Editing a minibinder against an HTH LysR-type domain

The target is an HTH lysR-type domain-containing protein: MNLSKVDLNLFIVFDAIYTEANLTRAGQIVGITQPAVSNALARLRETFNDPLFVRTAQGMVPTPMAQNIIGPVRNALSLLRVSVQESRIFNPLQANKTFRISMTDQIGRAS

The starting binder is: SLSEEELKEELKQLYFDNLAYFINREYKKKHGRFPEEDILEYQKKFTPEERKKFMEFYEKLKEEFLKSVENQ

Co-folded model of the target and the binder:
């Protein structure tokens, strides 16, 4: 997988949909419109060649594929949030885990 | 079961969910990339043929969803 060609913002939307089970609420969490959430989901579906969520009376229910990837996705997002926080010199002493400084692309808008 | 307001909201989400799928899939088939244009603006430019194709697709999924709600 070529990570430089993956839109990491799509995974922030994926997590929000998984959490909220609702595209409108996912949009509210991320700070985008429901049609923009739908657009992100359509692109994720192309990426994984899987529906990822199916609409039911109970909301958006994750497929087995979505259930398999949510853990790794959340772990990756958590590490990126930590990296952004650890790179802020102002609060270096608040890190309870391995301290690190990152030169990677900024993902902070999603956190 | 869903209230009338909840059902209208679910159908709105179903509409945009499938609009996004349709636009991105059809555009990528033609151009090899996802469109940069917002899907709401893109749908305003549908030809009558594109609109008909999308509506047939959506109405089928809407019928399936409504049946699933009824069979709760």
């Amino acid at each position: 997988m070529n990570l430089s060609k993956v839109d990491l913002n799509l995974f922030i939307v994926f997590d929000a949909i998984y959490t909220e089970a609702n595209l409108t609420r996912a949009g509210q969490i991320v700070g985008i419109t429901q049609p923009a959430v739908s657009n992100a989901l359509a692109r994720l579906r192309e990426t994984f060649n899987d529906p990822l969520f199916v609409r039911t009376a109970q909301g958006m229910v994750p497929t087995p594929m979505a259930q398999n990837i949510i853990g790794p996705v959340r772990n990756a997002l958590s590490l990126l949030r930590v990296s952004v926080q650890e790179s802020r010199i102002f609060n270096p002493l608040q890190a309870n885990k391995t301290f690190r400084i990152s030169m990677t692309d900024q993902i902070g808008r999603a956190s | 079961s869903l209230s009338e307001e909840e059902l209208k909201e679910e159908l709105k989400q179903l509409y945009f969910d499938n609009l996004a799928y349709f636009i991105n899939r059809e555009y990528k088939k033609k151009h090899g990339r996802f469109p940069e244009e917002d899907i709401l603006e893109y749908q305003k430019k549908f030809t009558p043929e594109e609109r008909k194709k999308f509506m047939e697709f959506y109405e089928k999924l809407k019928e399936e969803f409504l049946k699933s709600v009824e069979n709760q």

All structures and changes in binding here are predicted, not measured.

Step 1. What is the expected binding outcome of L14H + L40F, taking the starting binder as the reference?

Result: Probably diminished binding, so the reference stays. In the binder's first helix, His14 rests against target Arg55 as Leu14 did. In the second helix, Leu40 lay against target Pro35, but Phe40 finds no lasting partner. That lost nonpolar contact may be the cost, though the edits are not tested separately.

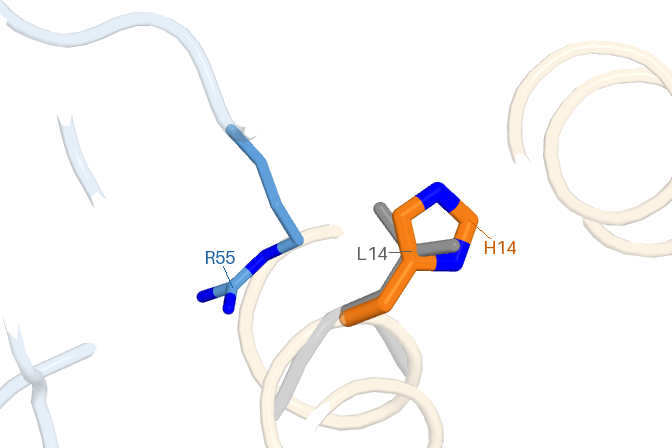
L14H beside target Arg55, with the old side chain gray, the new one orange and the target blue. Dashes in these pictures mark polar contacts in a single prediction; only those that persist from model to model count as bonds in the text.

Step 2. Is the I39H variant predicted to bind less or more avidly than the reference?

Result: Far less avidly, and it is dropped. Binder Ile39, in the second helix, fits against target Pro35 and Asn39. With histidine there, no reliable bound arrangement emerges. A flat, polar ring is probably a poor substitute for a branched hydrocarbon against proline.

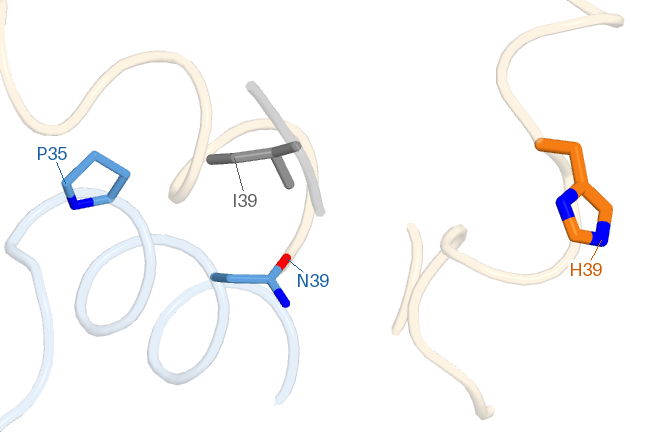
I39H laid onto the earlier pose, with target Pro35 and Asn39.

Step 3. With Y21D + R25K, would the modelled binder hold the target more firmly?

Result: Yes, more firmly, and this becomes the reference. On the binder's first helix, Tyr21 only grazed target Ala42, whereas Asp21 forms a salt bridge with target Arg45. Binder Lys25 settles against target Glu46, which Arg25 hardly reached. Both edits pair opposite charges, so either could contribute.

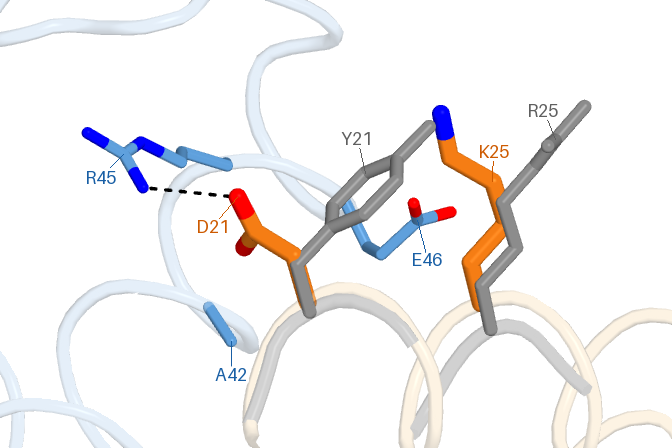
Y21D + R25K with target Ala42, Arg45 and Glu46.

Step 4. Compare A20I + N24F with the reference: which is predicted to bind more tightly?

Result: The reference, by a wide margin, so it stays. Binder Ala20 sits against target Ser38, while binder Asn24, a turn along the first helix, hydrogen-bonds to target Asn39 and Arg43 and leans on Ala42. The variant has no dependable placement. Both replacements add bulk where space may be short, and phenylalanine's ring cannot make those bonds.

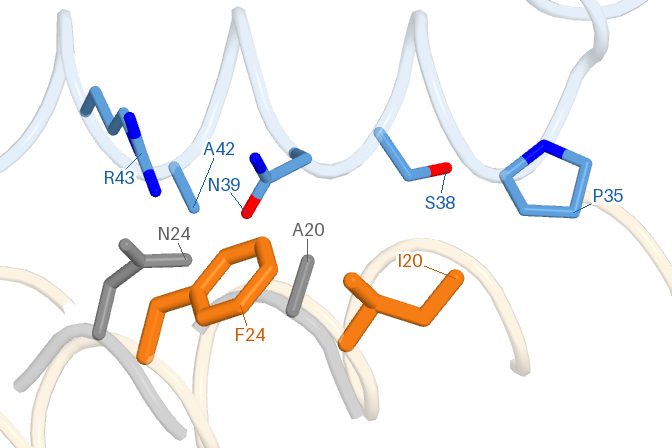
A20I + N24F laid onto the earlier pose, with target Ser38, Asn39, Ala42 and Arg43.

Step 5. Is predicted binding better after K12R + L40K, or not?

Result: It is much worse, and the pair is discarded. The variant cannot be placed on the target with confidence. Binder Lys12, in the first helix, only brushed target Gln34, and arginine keeps its charge. The likelier trouble is the charged lysine replacing binder Leu40 against target Pro35.

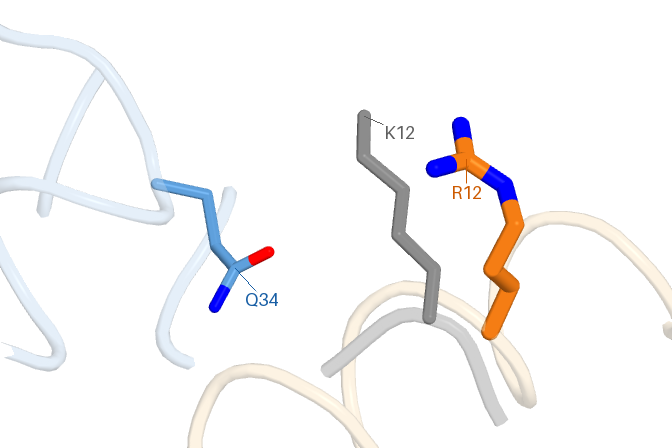
K12R laid onto the earlier pose, with target Gln34.

Step 6. What is the expected binding outcome of K12N + N24F?

Result: Probably greatly diminished binding, so neither edit is kept. Binder Asn12 gains a hydrogen bond to target Gln34. Binder Phe24 lies against target Ala42 and Arg43 but gives up the bonds to Asn39 and Arg43, and the binder's loop residue Phe34 loses touch with that arginine. Together with step 4, this suggests that a ring cannot replace the amide at position 24.

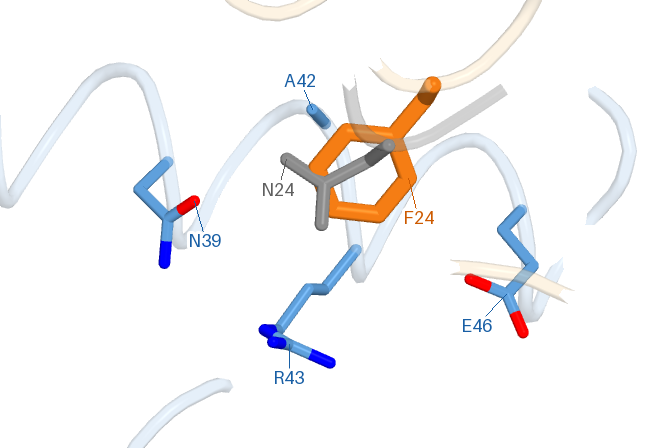
N24F with target Asn39, Ala42, Arg43 and Glu46.

Step 7. Is D17E + F34V predicted to bind less or more avidly than the reference?

Result: Less avidly, and the reference stands. In the binder's first helix, Asp17 touched target Leu23 and formed a salt bridge with Arg45; the longer Glu17 bridges to both Arg45 and Arg55. Binder Val34 still meets target Arg43 and Glu46, and binder Lys28 gains a salt bridge to Glu46. However, binder Asn24 loses its hold on target Asn39, Ala42 and Arg43, perhaps because the smaller loop residue supports that region less well.

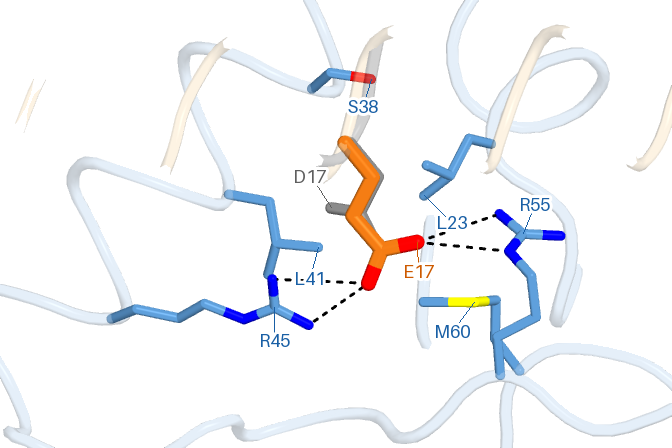
D17E with target Leu23, Arg45 and Arg55.

Step 8. With Q13N + L14F + P35W, would the modelled binder hold on more firmly?

Result: No, far less firmly, and all are dropped. No trustworthy complex emerges. Binder Gln13, in the first helix, hydrogen-bonded to target Asn22, Thr24, Arg55 and the Leu23 backbone. Binder Leu14 lay against target Arg55, and the backbone of binder Pro35, in the loop, bonded to target Arg43. A shorter amide, a bulkier neighbour or a loop without its rigid proline could each be responsible.

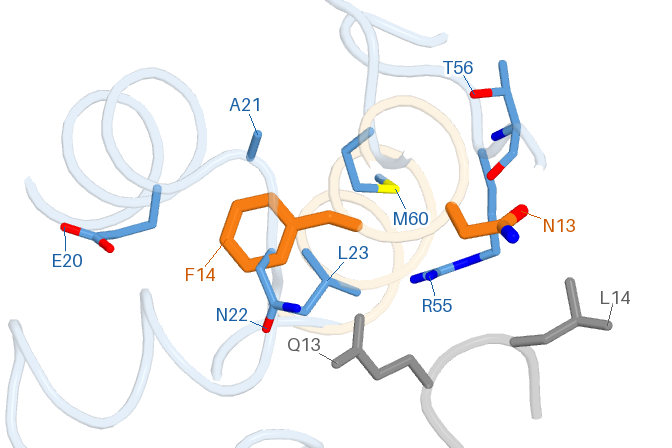
Q13N + L14F laid onto the earlier pose, with target Asn22, Leu23 and Arg55.

Step 9. Compare D17E + K25R with the reference: which is predicted to bind more tightly?

Result: The variant, which becomes the reference. Binder Glu17 again reaches target Arg55 as well as Arg45, and this time binder Asn24 keeps its bonds. The restored Arg25 rests on target Glu46 as lysine did, and binder Ala20 picks up target Asn39. The glutamate's reach plausibly helps, which points to F34V as the liability in step 7, though D17E is never tested alone.

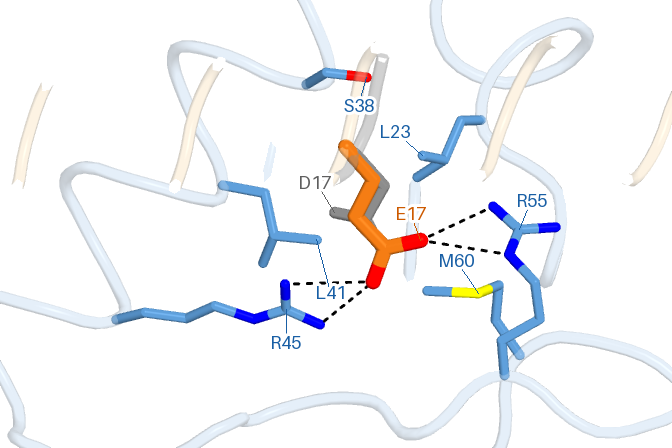
D17E with target Leu23, Ser38, Arg45 and Arg55.

Step 10. Is predicted binding better after F16N, or not?

Result: It is much worse, so the reference is retained. Binder Phe16, in the first helix, covers target Gln34 and Pro35, while Asn16 scarcely reaches Gln34. The binder also loses packing from Gln13 to target Leu23, Ala20 to target Asn39 and Arg25 to target Glu46, although its Lys28 gains a salt bridge to Glu46. The broad ring seems to help seat the whole helix.

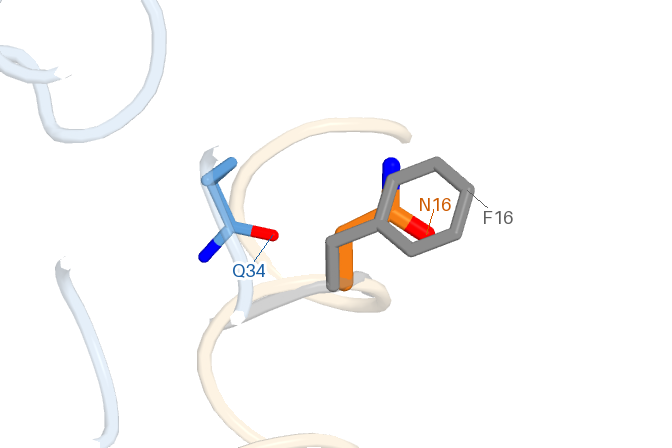
F16N beside target Gln34, with the old binder laid onto the new pose.

Step 11. What is the expected binding outcome of E17I + D21P?

Result: Probably a severe loss of binding, and the pair is set aside. No convincing bound position is found. The edits remove the binder's acids that paired with target Arg45 and, for Glu17, with Arg55. Proline also lacks the backbone hydrogen a helix needs, so it may distort the first helix.

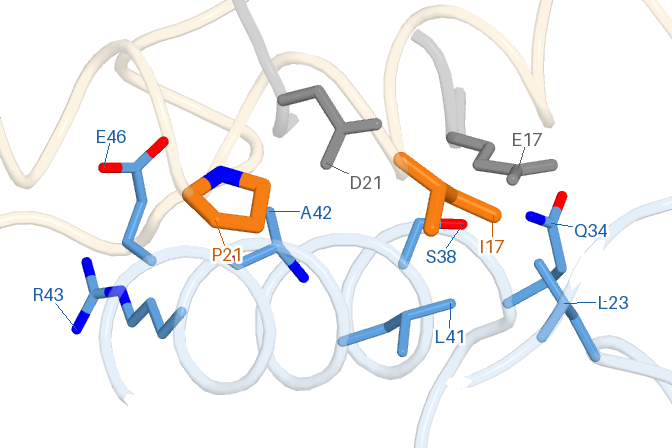
E17I + D21P laid onto the earlier pose, with target Leu23, Ser38 and Ala42.

Step 12. Is A20V + R25Q + I39V predicted to bind less or more avidly than the reference?

Result: Much less avidly, so none carries forward. Binder Val20 still touches target Ser38 and Asn39, but neutral Gln25 lets go of target Glu46, which binder Lys28 picks up. The shorter binder Val39 loses target Pro35 and only skims Asn39. Binder Asp21 also loses its salt bridge to target Arg45, and binder Asn24 its contact with target Ala42. Valine at position 20 may push the helix outward, but the blame cannot be divided.

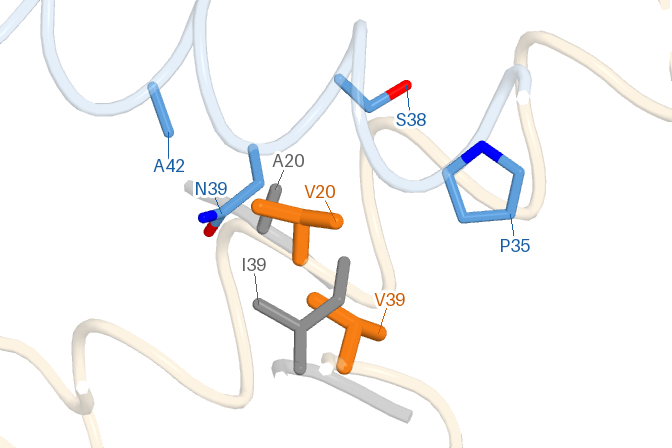
A20V + I39V with target Pro35, Ser38, Asn39 and Ala42.

Step 13. With F16Y, would the modelled binder hold the target more firmly?

Result: Yes, more firmly, making this the reference. Binder Tyr16 covers target Gln34 and Pro35 just as phenylalanine did. Keeping the ring fits the lesson of step 10, but the contacts do not explain why the added hydroxyl helps.

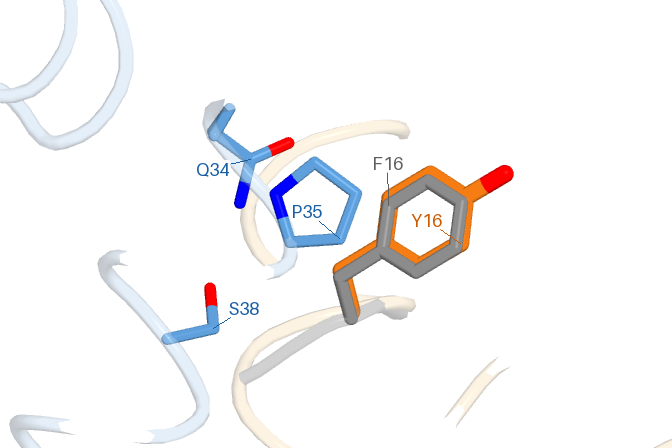
F16Y with target Gln34, Pro35 and Ser38.

Step 14. Compare R25E + F34P with the reference: which is predicted to bind more tightly?

Result: The reference, by far, and it is kept. Binder Glu25 loses the contact with target Glu46, as like charges might. Binder Pro34 makes only glancing contact with target Arg43 and Glu46, where phenylalanine lay against both. Binder Asn24 loses target Asn39 and Ala42, echoing step 7. New contacts from binder Glu9 to target Thr24 and binder Lys28 to target Glu46 evidently do not compensate.

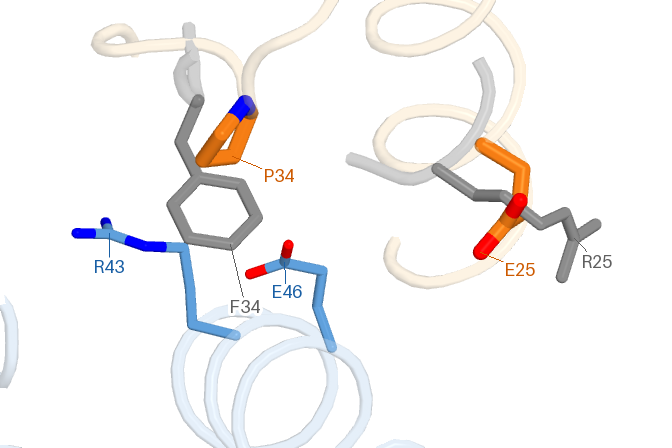
R25E + F34P with target Arg43 and Glu46.

Step 15. Is predicted binding better after A20Q + N24E + P35D, or not?

Result: It is far worse, and the edits are discarded. The variant's position on the target is unresolved. Glutamine may crowd target Ser38, and glutamate cannot donate a hydrogen bond as binder Asn24 can. Losing binder Pro35 may also loosen the loop beside target Arg43. Nearby positive charge apparently does not guarantee that added acids will help.

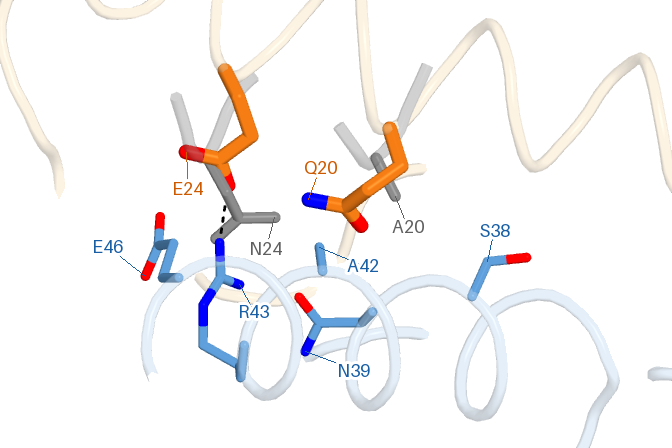
A20Q + N24E with target Ser38, Asn39, Ala42 and Arg43.

Step 16. What is the expected binding outcome of Q13D + N18S + E70R?

Result: Probably improved binding, and the variant becomes the reference. Binder Asp13 gives up glutamine's bonds to target Asn22, Leu23 and Arg55. It instead hydrogen-bonds to the side chain and backbone of target Thr24, and to target Gln34. The backbone of binder Glu17 gains a bond to target Ser38, while binder Glu9 loses its bond to Thr24. Binder positions 18, in the first helix, and 70, in the third, make no lasting target contact before or after. Asp13 is thus the most visible explanation, though indirect effects from the others remain possible.

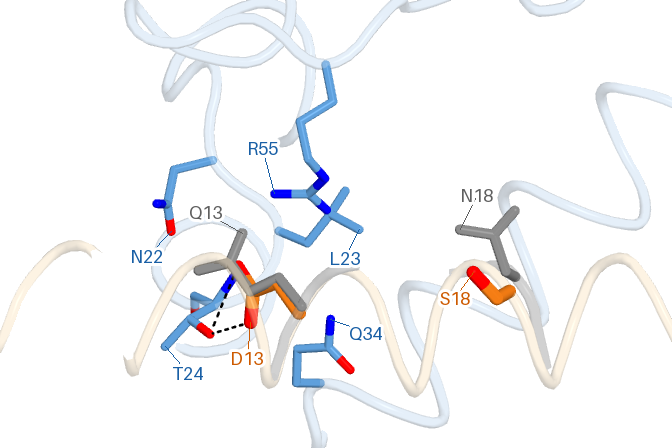
Q13D + N18S with target Asn22, Leu23, Thr24, Gln34 and Arg55.

Step 17. Is E17K + D21R predicted to bind less or more avidly than the reference?

Result: Far less avidly, so the reference holds. No credible complex is found. Binder Glu17 formed salt bridges with target Arg45 and Arg55, and binder Asp21 with Arg45. Making both positive probably turns attraction into repulsion.

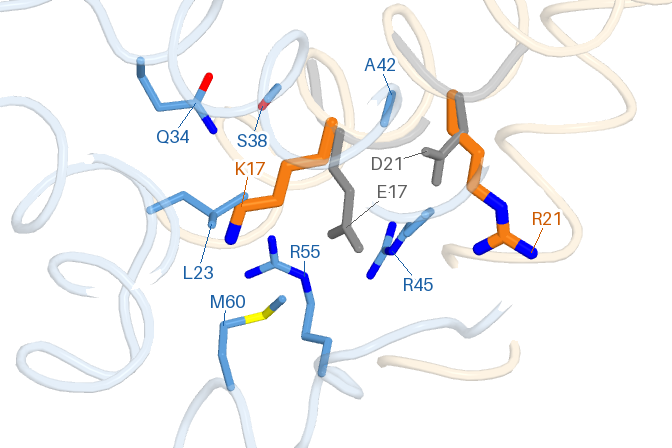
E17K + D21R laid onto the earlier pose, with target Arg45 and Arg55.

The best design overall comes from step 16 and carries Q13D + F16Y + D17E + N18S + Y21D + E70R. It is predicted to bind far better than the start, with a confidently modelled interface.

Its sequence is: SLSEEELKEELKDLYYESLADFINREYKKKHGRFPEEDILEYQKKFTPEERKKFMEFYEKLKEEFLKSVRNQ

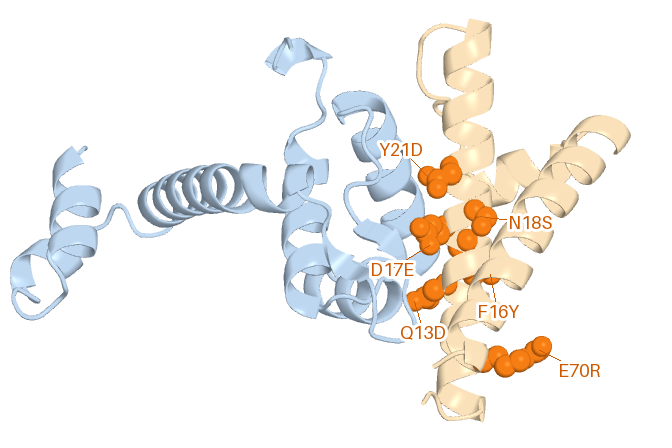
The final complex, with the target pale blue, the binder pale orange and side chains that differ from the start as orange spheres.

The predictions favor a binder whose first helix matches the target's charges: glutamate at 17 and aspartate at 21 facing target Arg45, with the glutamate also reaching Arg55, and arginine or lysine at 25 facing target Glu46. They favor hydrogen bonding from binder Asp13 to target Thr24 and Gln34, and from binder Asn24 to target Asn39 and Arg43. Around target Pro35 they favor an aromatic ring at binder position 16, preferably tyrosine, backed by binder Ile39 and Leu40. Single edits support the choices at 16 and 39; the rest are inferred from combined edits.

They also favor keeping the binder's small Ala20 against target Ser38, its Leu14 against target Arg55, and its loop residues Phe34 and Pro35 beside target Arg43. The changes to avoid are removing or reversing the paired charges, enlarging position 20, replacing Asn24, shrinking the rings at 16 or 34, and putting polar side chains at 39 or 40.